# Side-chain changes in a nanobody against a bacterial ABM domain-containing protein

Target, a bacterial ABM domain-containing protein: MIDLDRLPKEGPITLIATFTARPGQAEQVATLLAGLAENVRRESGNLAFDCYRRHDDEHAFVVYEIYQDRAAFAEHVGAEYGATFNAALNELIVEPHSMLTFLGPLAAPDIEAVQ

Starting binder, a 122-residue nanobody (VHH): EVQLVESGGGLVQPGGSLTLSCAASGSPSGIAVMAWYRQAPGKKRELVAGISRQGFAPYMDSVKGRFTISRDNAKNSVYLQMNSLRAEDTAVYYCAAHVPVDGAPLYFRGYWGQGTLVTVSS

The site is largely helical, centring on target residues E80 to E91, with contributions from Q25, Q28, N39, loop residues P96 and H97, and strand residue L100. The binder's CDR2 meets target E80 and T84, while its CDR3 reaches from target A83 to L100. Numbering is sequential along each chain and follows no antibody scheme.

All structures and outcomes here are computed predictions, not measurements. Each design is made from and compared with the template, the best design so far.

## 1. S52G

Under S52G, the interface is predicted to become neither stronger nor weaker, and the template stays. Binder S52, in CDR2, rests against target E80 and hydrogen-bonds to it, whereas glycine only grazes target E80 and T84. The hydrogen bond thus appears dispensable in this setting.

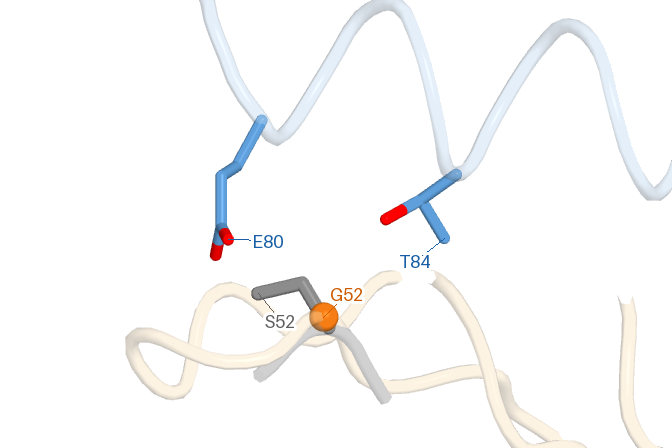
S52G with target E80 and T84, showing the old side chain in gray, the new residue in orange and the target in blue. These views use one predicted model apiece and draw its polar contacts as dashes; the discussion ignores those that don't recur across predictions.

## 2. H98I

For predicted binding, H98I is very harmful and is not kept. Binder H98, in CDR3, lies against target A87 and E91; the isoleucine design has no reliable placement. A branched hydrocarbon may suit the neighbouring carboxylate less well than a flat, polar ring does.

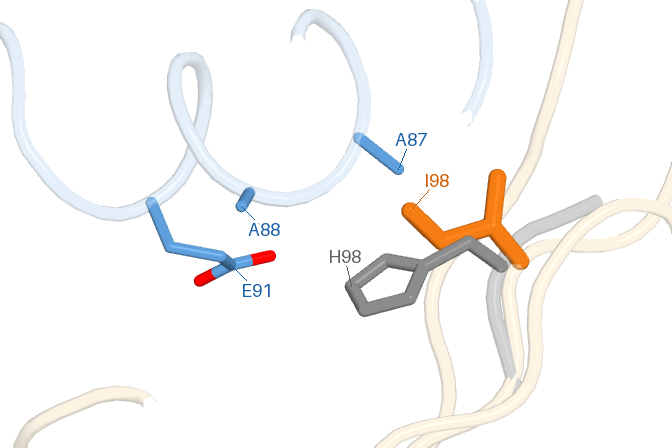
H98I laid onto the template's pose, with target A87, A88 and E91.

## 3. Y107N

Here Y107N is examined. Predicted binding is greatly enhanced, and this design becomes the template. In CDR3, tyrosine contacts target P96 and H97, while asparagine retains only H97. However, binder P105 now reaches target I2, and binder L106 reaches target S98. The smaller side chain may let the surrounding loop settle closer.

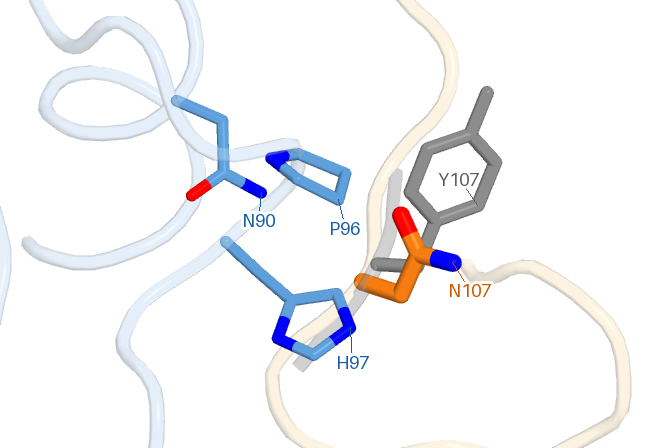
Y107N with target N90, P96 and H97.

## 4. S52A

Under S52A, the modelled interface becomes much weaker, so the template is retained. Alanine still touches target E80 but lacks serine's hydrogen bond. New contacts from binder L47 to target A88 and binder P105 to target M1 do not compensate. Since glycine loses the same bond without penalty in design 1, that loss is an incomplete explanation.

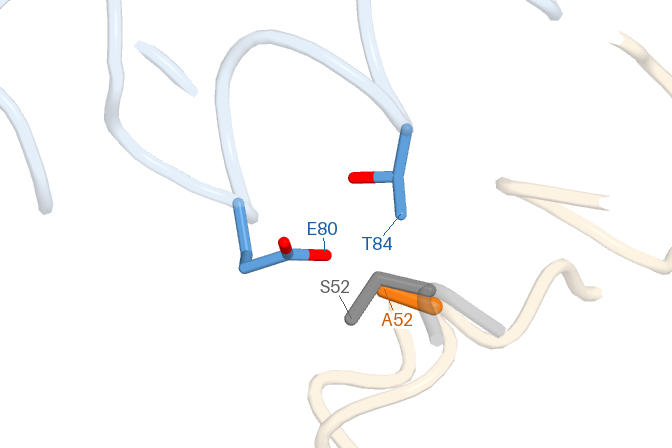
S52A with target E80 and T84.

## 5. S52I

For computed binding, S52I is highly detrimental and is dropped. Serine's hydroxyl, which bonds to target E80, is removed, and no dependable binding arrangement emerges. Isoleucine may be too bulky this close to the helix.

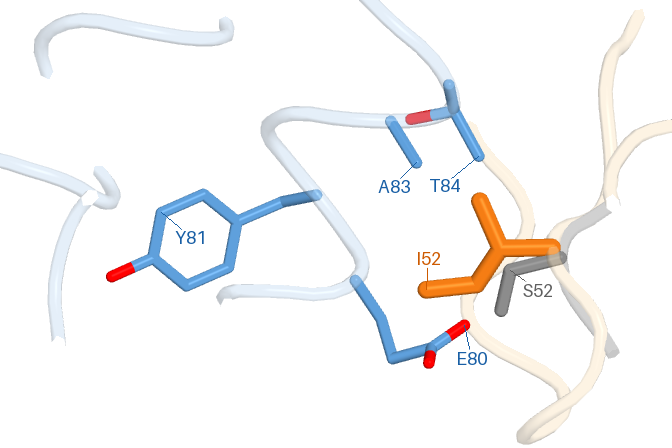
S52I superimposed on the template's pose, with target E80, Y81, A83 and T84.

## 6. S52A and Q54G

Here S52A and Q54G are examined together. Predicted binding is enhanced, and both enter the template. Binder A52 again touches target E80 without a hydrogen bond, but at CDR2 position 54, glutamine's packing against E80 gives way to a backbone hydrogen bond from glycine. Design 4 differs only in retaining Q54, so the recovery belongs to Q54G. Glycine's flexibility may help the backbone approach the helix; whether alanine adds anything is unresolved.

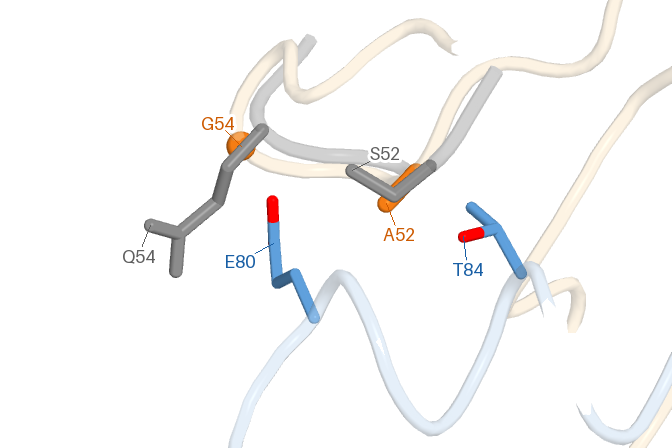
S52A and Q54G with target E80 and T84.

## 7. A52K and N107Y

Under A52K and N107Y, the interface is expected to become far weaker, and neither is kept. In the template, binder A52 meets target E80 and binder N107 meets target H97; the new design's placement is uncertain. Lysine could crowd the helix despite its complementary charge, and tyrosine reverses the change of design 3, but their effects cannot be separated.

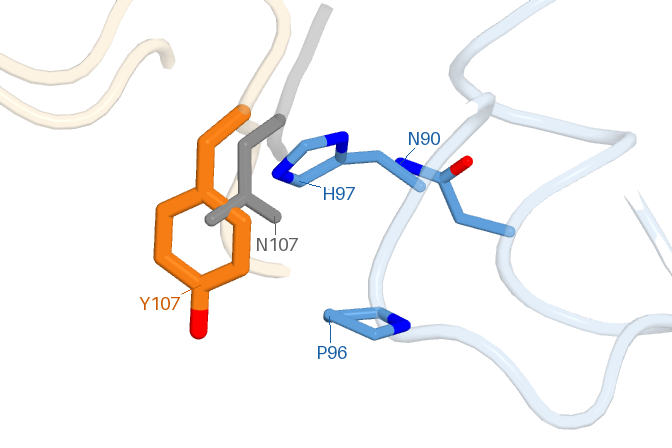
N107Y laid onto the template's pose, with target N90, P96 and H97.

## 8. G110S

For predicted binding, G110S is essentially inconsequential and is not adopted. Glycine at this CDR3 position only brushes target E91, while serine hydrogen-bonds to it. The bond may merely repay the cost of displacing water from both groups.

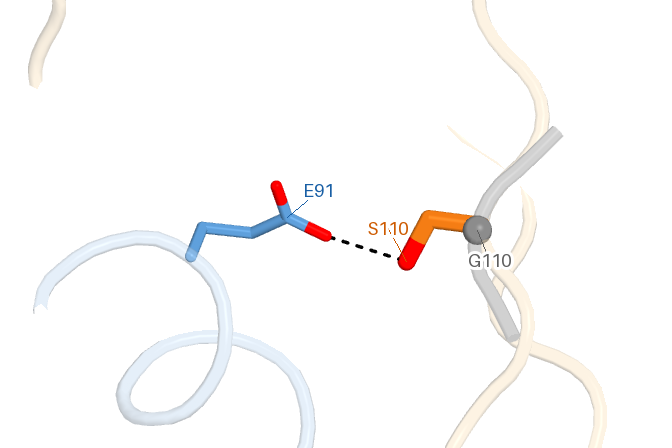
G110S with target E91.

## 9. F108H

Here F108H is examined. Modelled binding is about the same, and the template keeps phenylalanine. Both rings at this CDR3 position cover target A83 and A87, although histidine loses the contact with target N86. A flat ring over the two alanines may be sufficient.

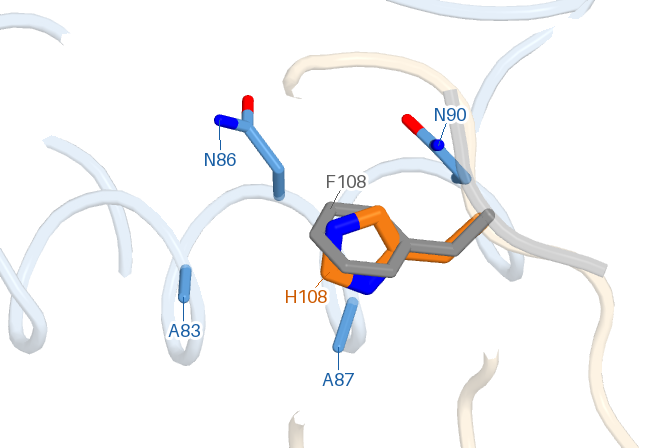
F108H with target A83, N86, A87 and N90.

## 10. H98V and G103W

Under H98V and G103W, the predicted interface becomes much weaker, and both are discarded. In the template's CDR3, H98 contacts target A87 and E91, while G103 has no consistent partner. The new design cannot be placed reliably. Valine resembles the unfavorable isoleucine of design 2, but tryptophan could also disturb the loop.

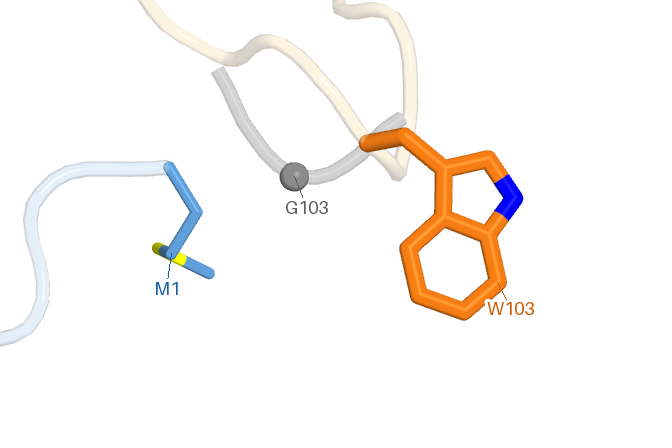
G103W superimposed on the template's pose, with target M1.

## 11. A52N and G55K

For computed binding, the pair A52N and G55K is very harmful, leaving the template unchanged. Binder A52 sits against target E80, which binder G55 scarcely reaches; after the changes, the contacts are uncertain. Crowding at 52 or lost CDR2 flexibility at 55 could each contribute.

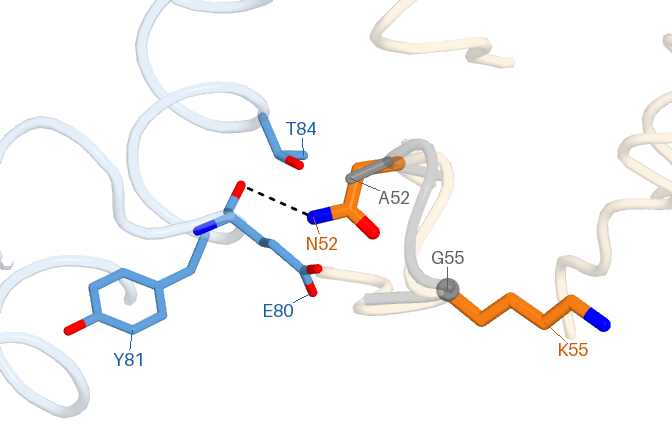
A52N and G55K with target E80, Y81 and T84.

## 12. G54N

Here G54N is examined. Predicted binding is sharply diminished, so glycine stays. Asparagine touches target E80 but lacks glycine's backbone hydrogen bond, and binder F56 also loses its packing against E80. As with glutamine, a side chain here may hinder CDR2 from fitting the helix.

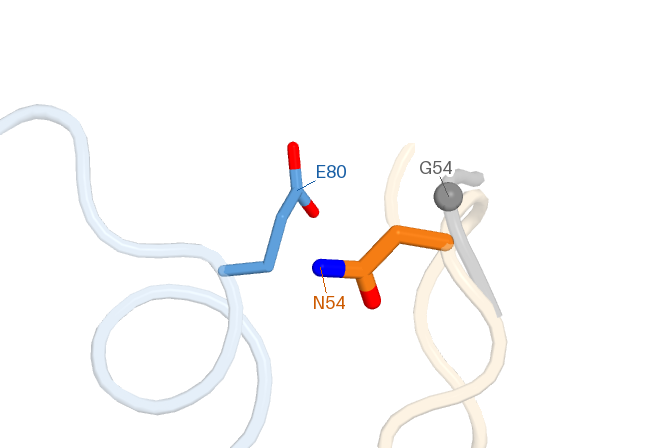
G54N with target E80.

## 13. G54N and P58L

Under G54N and P58L, the modelled interface becomes weaker, and neither is carried forward. The losses at target E80 seen in design 12 recur. At CDR2 position 58, leucine keeps proline's contact with target T84 and adds target L32. Binder Y37 also gains target E91, and binder M60 gains target Q28 and L32. The decline is smaller than with G54N alone, suggesting that leucine partly compensates through broader packing.

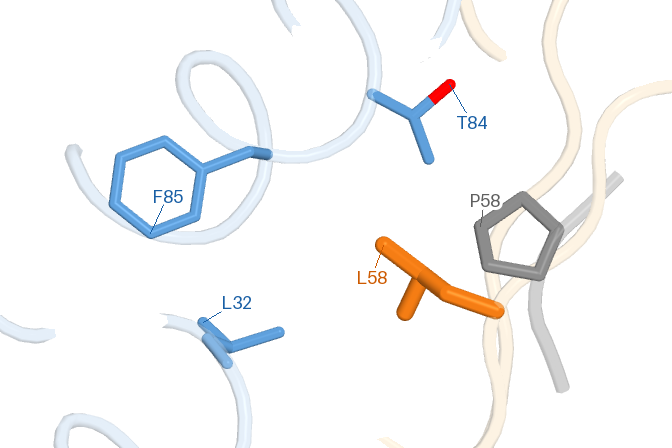
P58L with target L32, T84 and F85.

## 14. G55R

For predicted binding, G55R is strongly detrimental and is not kept. Glycine and arginine both make only marginal contact with target E80, so the contacts do not explain the result. CDR2 may need a backbone shape here that glycine adopts more easily.

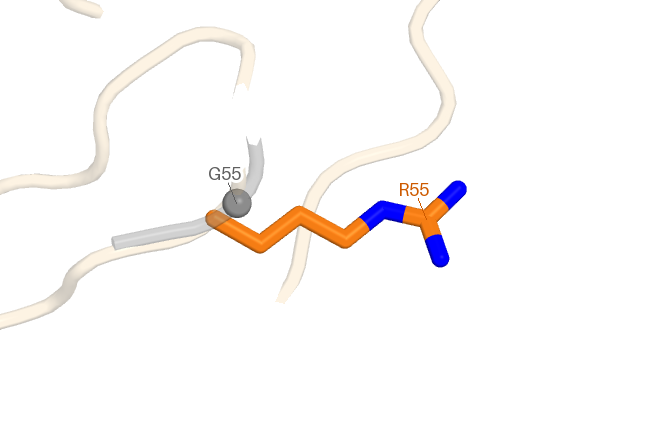
G55R, with no target residue near enough to be drawn.

## 15. A52Q

Here A52Q is examined. Computed binding is greatly diminished, and alanine remains. Glutamine touches target E80 as alanine does, but binder F56 no longer lies against that residue. The longer side chain may displace its CDR2 neighbours, consistent with the other large replacements at 52.

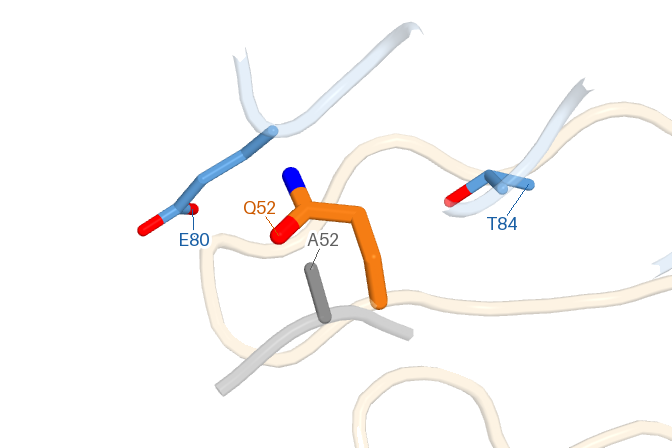
A52Q with target E80 and T84.

## 16. A104S

Under A104S, the interface is predicted to become stronger, and the change joins the template. Either residue at this CDR3 position only skims target M1, but the adjacent binder P105 gains a backbone hydrogen bond to target N86. The benefit may therefore be indirect, arising from a shift in the loop.

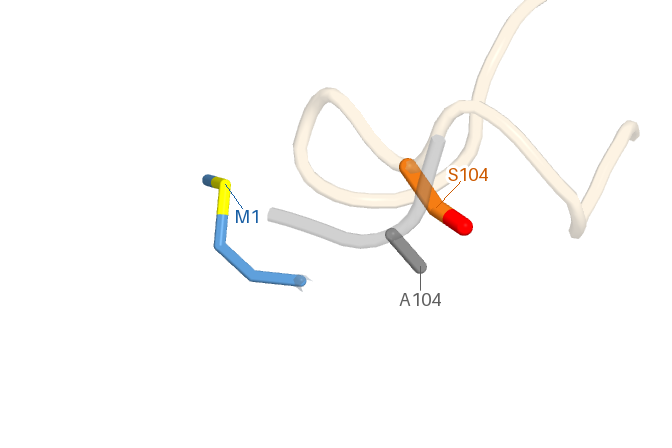
A104S with target M1.

## 17. G103V and N107P

For modelled binding, the pair G103V and N107P is very harmful and is not adopted. In the template, binder G103 lightly touches target M1 and binder N107 rests on target H97; the new design has no trustworthy pose. Both changes restrict the backbone and could distort CDR3, but neither is tested alone.

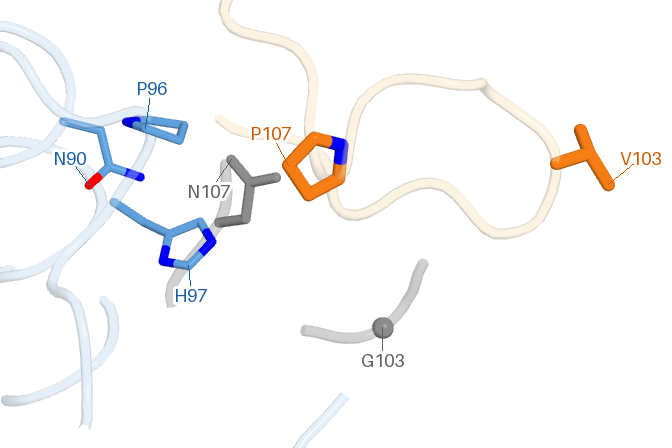
N107P and G103V laid onto the template's pose, with target N90, P96 and H97.

## The resulting binder

Design 16 is the best overall. It carries S52A, Q54G, A104S and Y107N, ranks far above the start and has a confidently predicted interface.

Its sequence: EVQLVESGGGLVQPGGSLTLSCAASGSPSGIAVMAWYRQAPGKKRELVAGIARGGFAPYMDSVKGRFTISRDNAKNSVYLQMNSLRAEDTAVYYCAAHVPVDGSPLNFRGYWGQGTLVTVSS

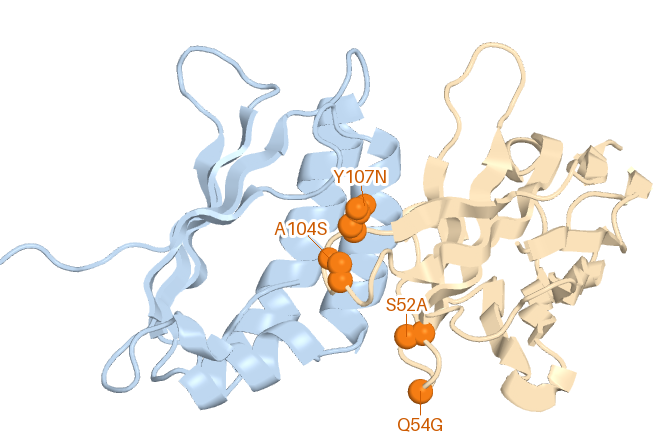
The whole final complex, with the target in pale blue, the binder in pale orange and side chains that differ from the start as orange spheres.

## What the predictions favor

Around target E80, the predictions favor a compact CDR2: a small residue at binder position 52, glycine at 54 to accompany A52, and glycine at 55. Binder G54 and F56 hydrogen-bond to target E80 through backbone contacts, and F56 also lies against target N39 and Y81. Binder P58 meets target T84; leucine there shows promise only alongside G54N.

Along the helix, the favored binder places V33 over target A83, T84 and A87, histidine at 98 against target A87 and E91, and a flat ring at 108, either phenylalanine or histidine. Framework residues R45 and W112 engage target E91 through a salt bridge and packing, respectively, although neither is varied.

Elsewhere in CDR3, the predictions favor the small polar residues S104 and N107. Their neighbours supply much of the contact: binder P105 and L106 make backbone hydrogen bonds to target N86 and N90, and L106 rests on target H97 and L100.

The predictions disfavor bulk at binder position 52, replacing the CDR2 glycines, branched aliphatic residues at 98 and tyrosine at 107. Larger residues at 103 and proline at 107 are suspect only from paired changes. An added hydrogen bond or a complementary charge does not by itself ensure stronger predicted binding.